Biochemist: How does a small protein grip a site that mixes exposed aromatic rings with flexible, charged side chains? The target here is a YdhG-like domain-containing protein from Pseudomonadota, and its partner is a 73-residue minibinder.

Target sequence: MVDELLAAIENKSRQNDALKLLPLMQEWSGYKPHQAGSMVGFGRYHYRYESGREGDFFVTGFAPRKQNIAVYIMPGFEAFEPLLEKLGKHKIGKSCLYINKLSDIDISVLGEIVSLSVSMMKEKYPCSEFIEHV

Starting binder: EIKPFRIDDWTIYFAIYGEKEDKKGKYYANVLAVLFDAQGRPEIENLSFDADKDDLEEEAENKIAAALVELLQ

Co-folded model of the target and the binder:
Amino acid sequence: MVDELLAAIENKSRQNDALKLLPLMQEWSGYKPHQAGSMVGFGRYHYRYESGREGDFFVTGFAPRKQNIAVYIMPGFEAFEPLLEKLGKHKIGKSCLYINKLSDIDISVLGEIVSLSVSMMKEKYPCSEFIEHV
Amino acid sequence: EIKPFRIDDWTIYFAIYGEKEDKKGKYYANVLAVLFDAQGRPEIENLSFDADKDDLEEEAENKIAAALVELLQ
């Protein structure tokens, strides 16, 4: 359960940030949150790669870590440089956006990044609401 | 020891190895992970990381999760 994942966060500042980010990510993505290991995922997209690998994964997500918050931007950041320049303090990997705390960044710019990412995923892949398998 | 966990339709098994403690008490380690997709097709990751002693499993899982996200491009 996402609630249990967030309740287990020891750092209060990070817990508060995660609790704030949860409804924002739901609003920006249009999907309900689900637990994906230590991550919170939103939505489901279907991929079929040239290697023959086929499956489903979340459209976007975030994870509260001990040292930061990771936000998962599945298309990568090639098209996002102008938004990243306005975002505030951050670091990036290939598909991972790392921020220390929400007060370091402009929430509305983060929302633009997530919303654009979701739109790109919907144009490229079939996307739907995640359905929990029991 | 081999530890399992799941991310969406992926099932991951991992083992931490090669732990080294520096003079300041910071631990460095590696994780070997086999990640199975929904069809049981494997992917192997071998990743290096550092963490406090009590956080090795959590940080290993974090590294594996990030690697999986990066794999799915």
């Amino acid at each position: 359960m996402v609630d249990e994942l967030l309740a287990a966060i020891e750092n209060k500042s990070r817990q508060n940030d995660a609790l704030k980010l949860l409804p924002l990510m739901q609003e920006w993505s249009g999907y309900k949150p689900h637990q994906a290991g230590s991550m919170v995922g939103f939505g489901r997209y279907h991929y079929r790669y040239e290697s023959g690998r086929e499956g489903d994964f979340f459209v976007t997500g975030f994870a509260p870590r001990k040292q930061n918050i990771a936000v998962y931007i599945m298309p990568g950041f090639e098209a996002f440089e102008p938004l990243l320049e306005k975002l505030g303090k951050h670091k990036i990997g290939k598909s991972c956006l790392y921020i220390n705390k929400l007060s370091d960044i402009d929430i509305s710019v983060l929302g633009e990044i997530v919303s654009l990412s979701v739109s790109m995923m919907k144009e490229k892949y079939p996307c739907s609401e995640f359905i929990e398998h029991v | 020891e081999i530890k399992p966990f799941r991310i969406d339709d992926w099932t991951i098994y991992f083992a931490i190895y090669g732990e080294k403690e520096d003079k300041k008490g910071k631990y460095y380690a590696n994780v070997l992970a086999v990640l199975f997709d929904a069809q049981g097709r494997p992917e192997i990751e071998n990743l290096s990381f550092d963490a406090d002693k009590d956080d090795l499993e959590e940080e290993a899982e974090n590294k594996i999760a990030a690697a999986l996200v990066e794999l799915l491009q």

Structural biologist: It has to cover the nonpolar surface while giving polar groups partners to replace the water they lose. All the structures and outcomes here are computed, with no experimental check. At the start, binder I7, W10, L68, V69 and L72 gather around target F57. Binder D37 and E43 form salt bridges with target R53, and binder D55 pairs with target K66.

Biochemist: What does D8E do in the binder's loop?

Structural biologist: Predicted binding is stronger. The aspartate already rests on target F57 and hydrogen bonds to H34 and the F58 backbone. Glutamate keeps all that and also lies against target A36 and F58, probably thanks to its extra methylene. This mutant becomes the running best, on which further changes build.

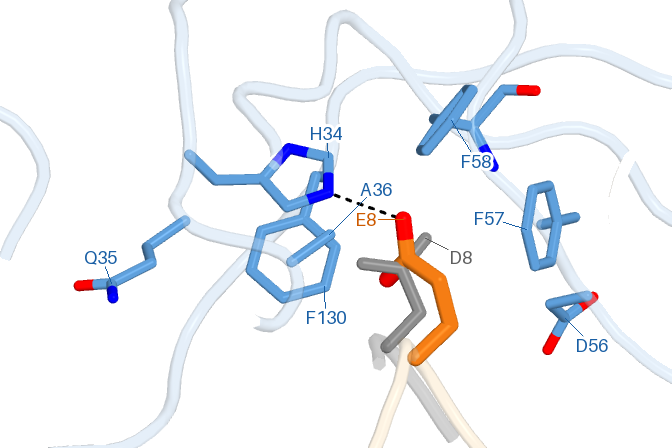
D8E near target H34, A36, F57 and F58, with the old side chain gray, the new one orange and target residues blue. Only one of the repeated predictions is pictured each time, with dashes for its possible hydrogen bonds; a bond that most other predictions lack is treated as absent in the text.

Biochemist: And W10Y, on the second strand?

Structural biologist: Predicted affinity falls sharply. Tyrosine preserves the hydrogen bond to target Y47 and the contact with F57, but no longer lies against R53. The broader indole probably supports that arginine in a way a phenol cannot. W10 stays.

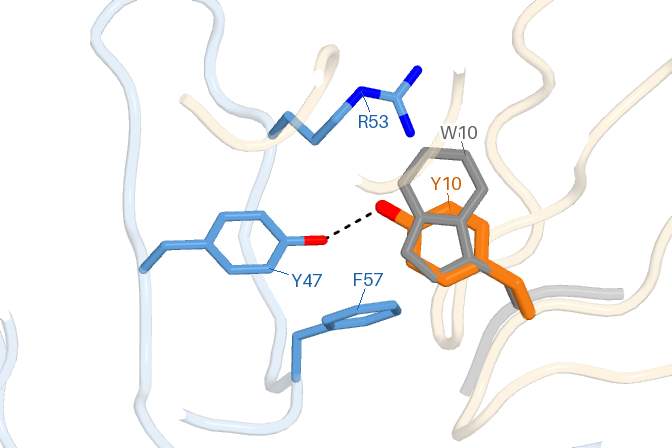
W10Y beside target Y47, R53 and F57.

Biochemist: What about E43Y+N62I, on the fifth strand and the helix?

Structural biologist: The pair underperforms badly in silico. Tyrosine trades the salt bridge with target R53 for a hydrogen bond, and binder D37 loses its own bridge to that arginine. Isoleucine still touches target R65 but cannot hydrogen bond to it as asparagine does. Either change could be responsible, and neither is kept.

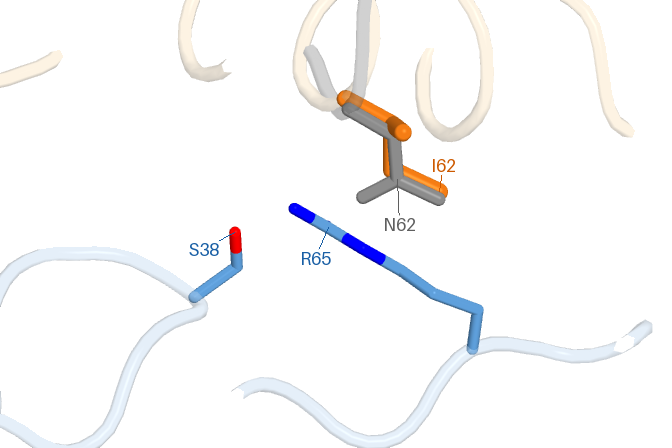
N62I with target S38 and R65.

Biochemist: How does R41H fare, on the fifth strand?

Structural biologist: Predicted binding is about the same. Arginine hydrogen bonds to the backbone of target S51 and lies along G52 and R53, whereas histidine only grazes R53. Those contacts seem to add little, but without a gain the running best keeps R41.

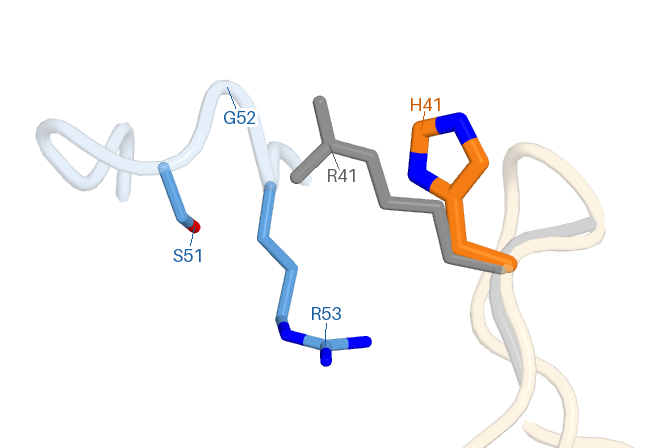
R41H next to target S51, G52 and R53.

Biochemist: Back in the loop, what happens with E8G+D9N?

Structural biologist: It is predicted to destabilize the complex greatly. Glycine gives up the glutamate's hold on target H34, A36, F57 and F58, and binder W10 loses contact with target F57. Asparagine keeps the hydrogen bond to the backbone of target D56 while removing a negative charge near that acid. I suspect the missing glutamate, though this mutant cannot separate the changes. Both are dropped.

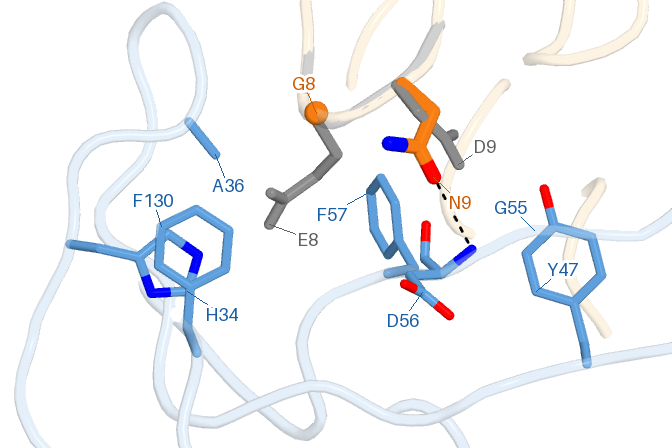
E8G+D9N among target H34, A36, D56 and F57.

Biochemist: And R41N?

Structural biologist: Predicted affinity hardly moves, so R41 remains. Like histidine, asparagine lets go of target S51 and G52 and merely brushes R53, again suggesting a tolerant position.

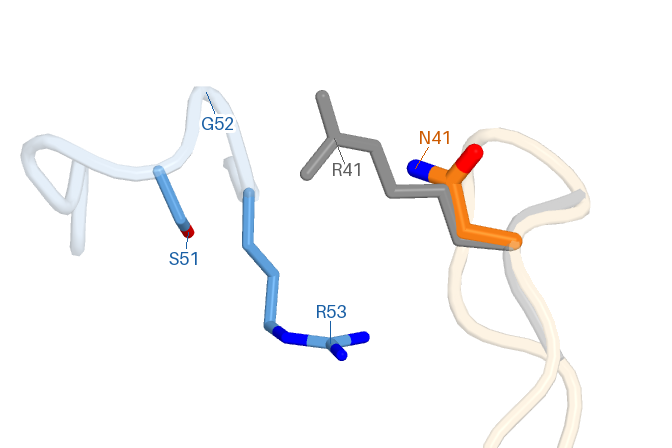
R41N alongside target S51, G52 and R53.

Biochemist: What does D37E do on the fourth strand?

Structural biologist: Predicted binding is weaker. Glutamate keeps the salt bridge with target R53 and adds a hydrogen bond to Y47, but no longer nestles against the arginine. Binder Q39 also loses its contacts with target E54. The shorter acid apparently fits this spot better, and it stays.

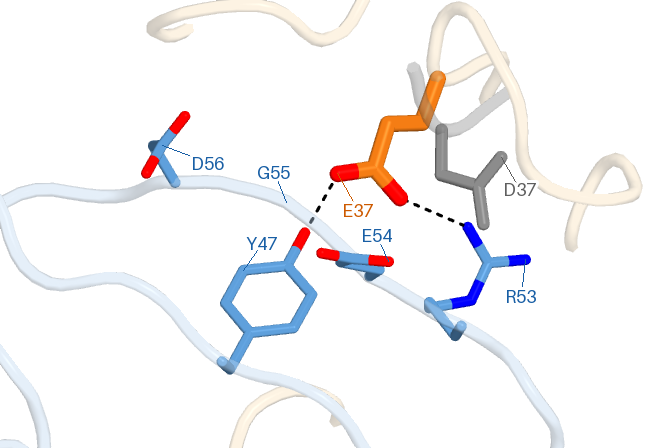
D37E near target Y47, R53 and E54.

Biochemist: How about Q39N, in the adjoining loop?

Structural biologist: It performs about equally in silico. Asparagine still hydrogen bonds to the backbone of target E54, though it no longer leans on that residue. Meanwhile the backbones of binder R41 and P42 gain hydrogen bonds to target R53, which may compensate. The running best keeps Q39.

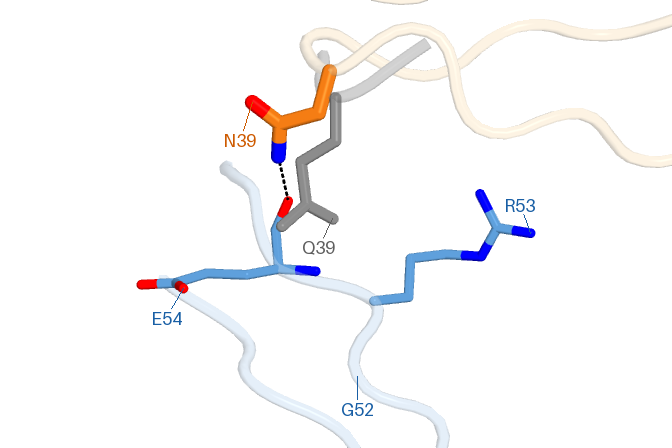
Q39N by target G52, R53 and E54.

Biochemist: On the helix, what comes of E70S?

Structural biologist: Predicted affinity rises. Serine stays against target K94 but loses the glutamate's hydrogen bond to its backbone, so the local contacts don't explain the gain. Nearby, binder L72 gains contact with target Y49 and a hydrogen bond from its own backbone to target Y45. Perhaps the smaller residue lets the helix end settle. S70 is carried forward.

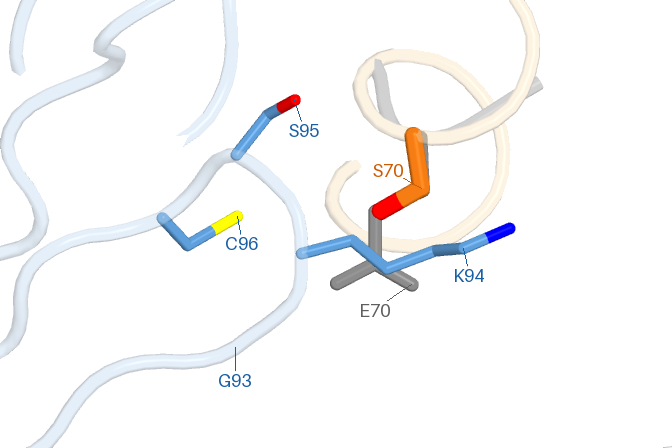
E70S beside target G93, K94, S95 and C96.

Biochemist: And A66D, a helical turn earlier?

Structural biologist: That is predicted to stabilize the complex. Alanine scarcely reaches target C96 and Y98. Aspartate sits against both, forms a salt bridge with target R65, and hydrogen bonds to target Y72 and Y98. A positive charge and tyrosine hydroxyls are natural partners for a carboxylate, and probably repay the cost of taking it out of water. D66 joins the running best.

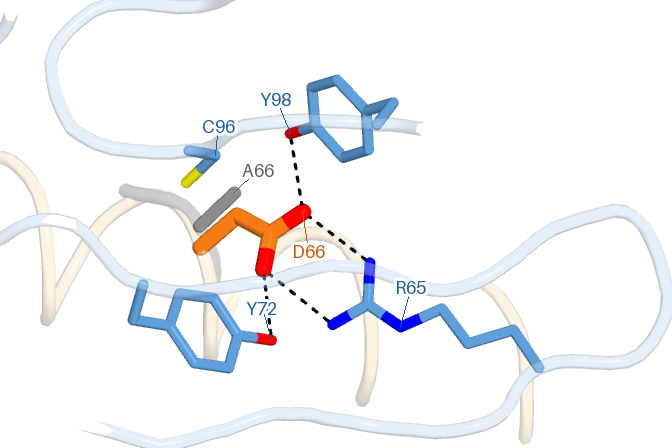
A66D among target R65, Y72, C96 and Y98.

Biochemist: What about V69Y, on the same helix face?

Structural biologist: Predicted binding is much weaker. Valine sits against target F57, Y72 and M74. Tyrosine also reaches target F58 and S95, but binder D66 loses its close fit against target Y98. The ring probably crowds the site, so touching more of the target need not help. V69 stays.

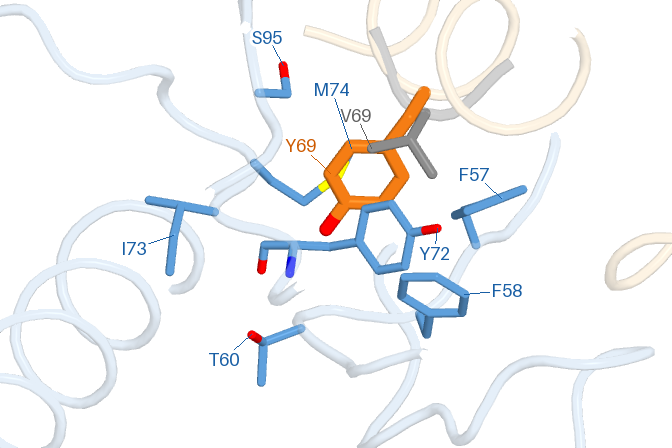
V69Y with target F57, F58, Y72, M74 and S95.

Biochemist: How does I7V do on the first strand?

Structural biologist: Predicted affinity is essentially unchanged. Both side chains rest on target M39 and F57, so isoleucine's extra carbon seems dispensable. The running best retains I7.

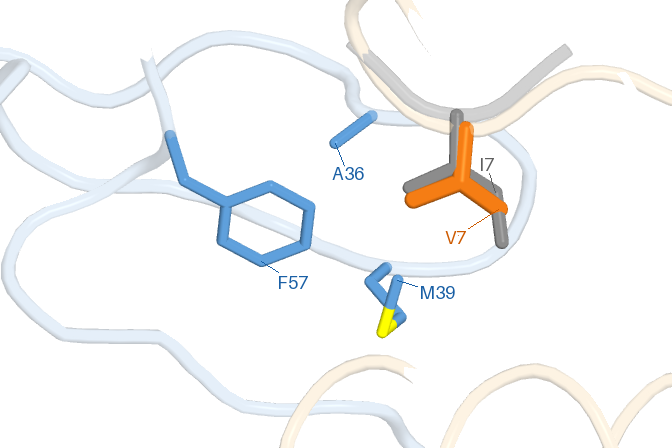
I7V near target A36, M39 and F57.

Biochemist: And D50Y+L72I, on the fifth strand and the helix end?

Structural biologist: This mutant outperforms the running best in silico and replaces it. Neither residue at binder position 50 makes lasting contact with the target. Isoleucine at 72, like leucine, lies against target Y47 and F57 and hydrogen bonds through its backbone to target Y49. The contacts don't explain the gain, and neither change can be credited alone.

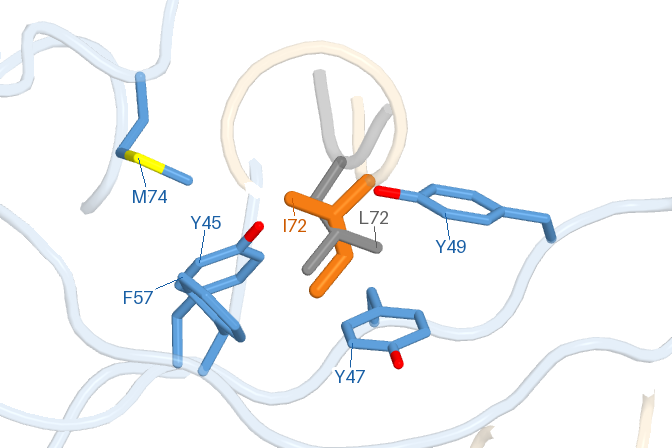
L72I amid target Y45, Y47, Y49, F57 and M74.

Biochemist: What does V69I do?

Structural biologist: Predicted affinity falls steeply. Isoleucine keeps contact with target F57, Y72 and M74, but exchanges F58 for S95, and the helix's contacts with target R65 and K66 rearrange. Together with the tyrosine result, this suggests there is room for valine and little more. The change is discarded.

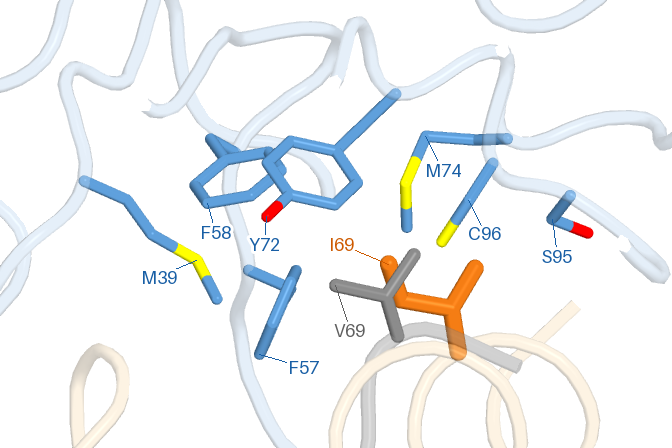
V69I among target F57, F58, Y72, M74 and S95.

Biochemist: What happens with P42W+E43W, on the fifth strand?

Structural biologist: It underperforms in silico. Proline only skims target R53, and tryptophan in its place finds no stable contact. The tryptophan at 43 lies against that arginine but forfeits the salt bridge, and binder W10 loses its contact there too. The missing charge is a plausible cause, although replacing proline could also matter. Neither change is kept.

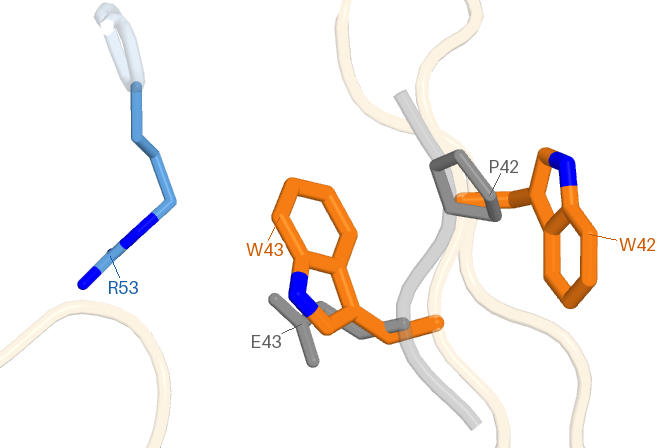
P42W+E43W beside target R53.

Biochemist: And L68Y, in the helix?

Structural biologist: Predicted binding is far weaker. Either residue touches target F57, but with tyrosine, binder E8 loses both its packing and its hydrogen bond to target F58. The larger ring may displace the loop that shares this patch. L68 stays.

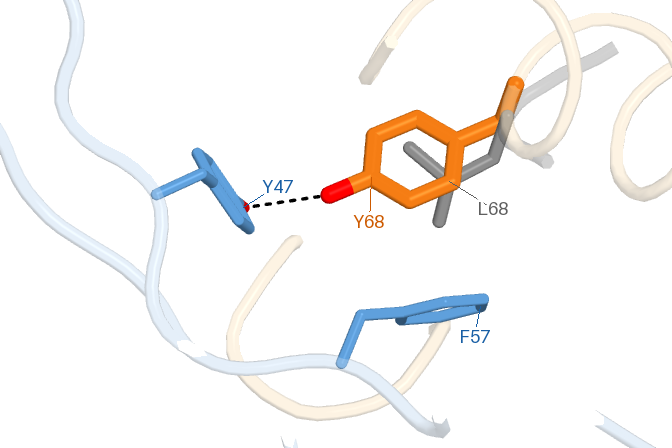
L68Y next to target Y47 and F57.

Biochemist: How does D66R+I72V fare?

Structural biologist: It is predicted to destabilize the complex severely. Arginine keeps contact with target Y98, but loses the aspartate's salt bridge to R65, hydrogen bond to Y72 and contact with C96. Valine largely preserves isoleucine's contacts with target Y47, Y49 and F57. Reversing the charge beside a target arginine is the likelier cause, though the pairing leaves that unproven. Both changes are dropped.

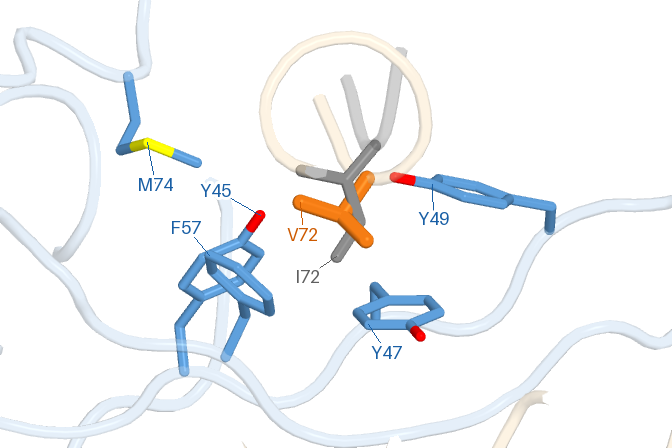
I72V near target Y45, Y47, Y49 and F57.

Biochemist: Which design comes out best overall?

Structural biologist: The one carrying D8E+D50Y+A66D+E70S+L72I, whose predicted binding is much stronger than the starting binder's, with a confidently modelled interface.

Its sequence is: EIKPFRIEDWTIYFAIYGEKEDKKGKYYANVLAVLFDAQGRPEIENLSFYADKDDLEEEAENKIADALVSLIQ

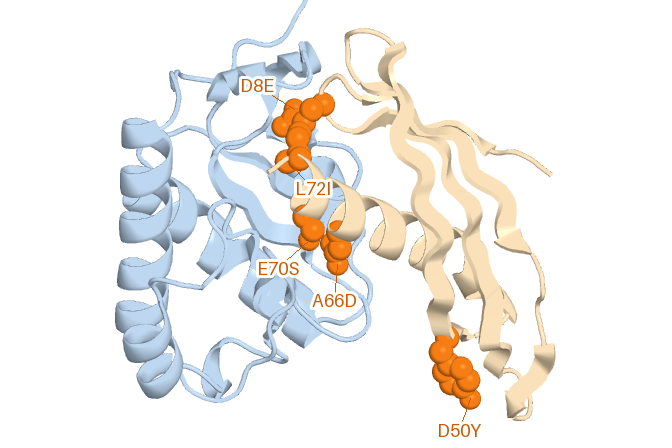
The whole final complex, with the target pale blue, the binder pale orange and side chains that differ from the start as orange spheres.

Biochemist: So what does this target want from a binder?

Structural biologist: The predictions favor closely fitted nonpolar side chains around target F57: on the binder, tryptophan at 10, leucine at 68, valine at 69, and aliphatic residues at 7 and 72. Around them they favor well-placed acids: glutamate at 8 for target H34 and the F58 backbone, aspartate at 66 for target R65, Y72 and Y98, and aspartate at 37, probably with glutamate at 43, for target R53. Serine is preferred over glutamate at binder position 70, while 39 and 41 tolerate the polar replacements tried.

They disfavor extra bulk at binder positions 68 and 69, a smaller ring at 10 and a longer acid at 37. Judging from paired changes only, it also seems best to avoid removing the acids at 8 and 43 or reversing the charge at 66.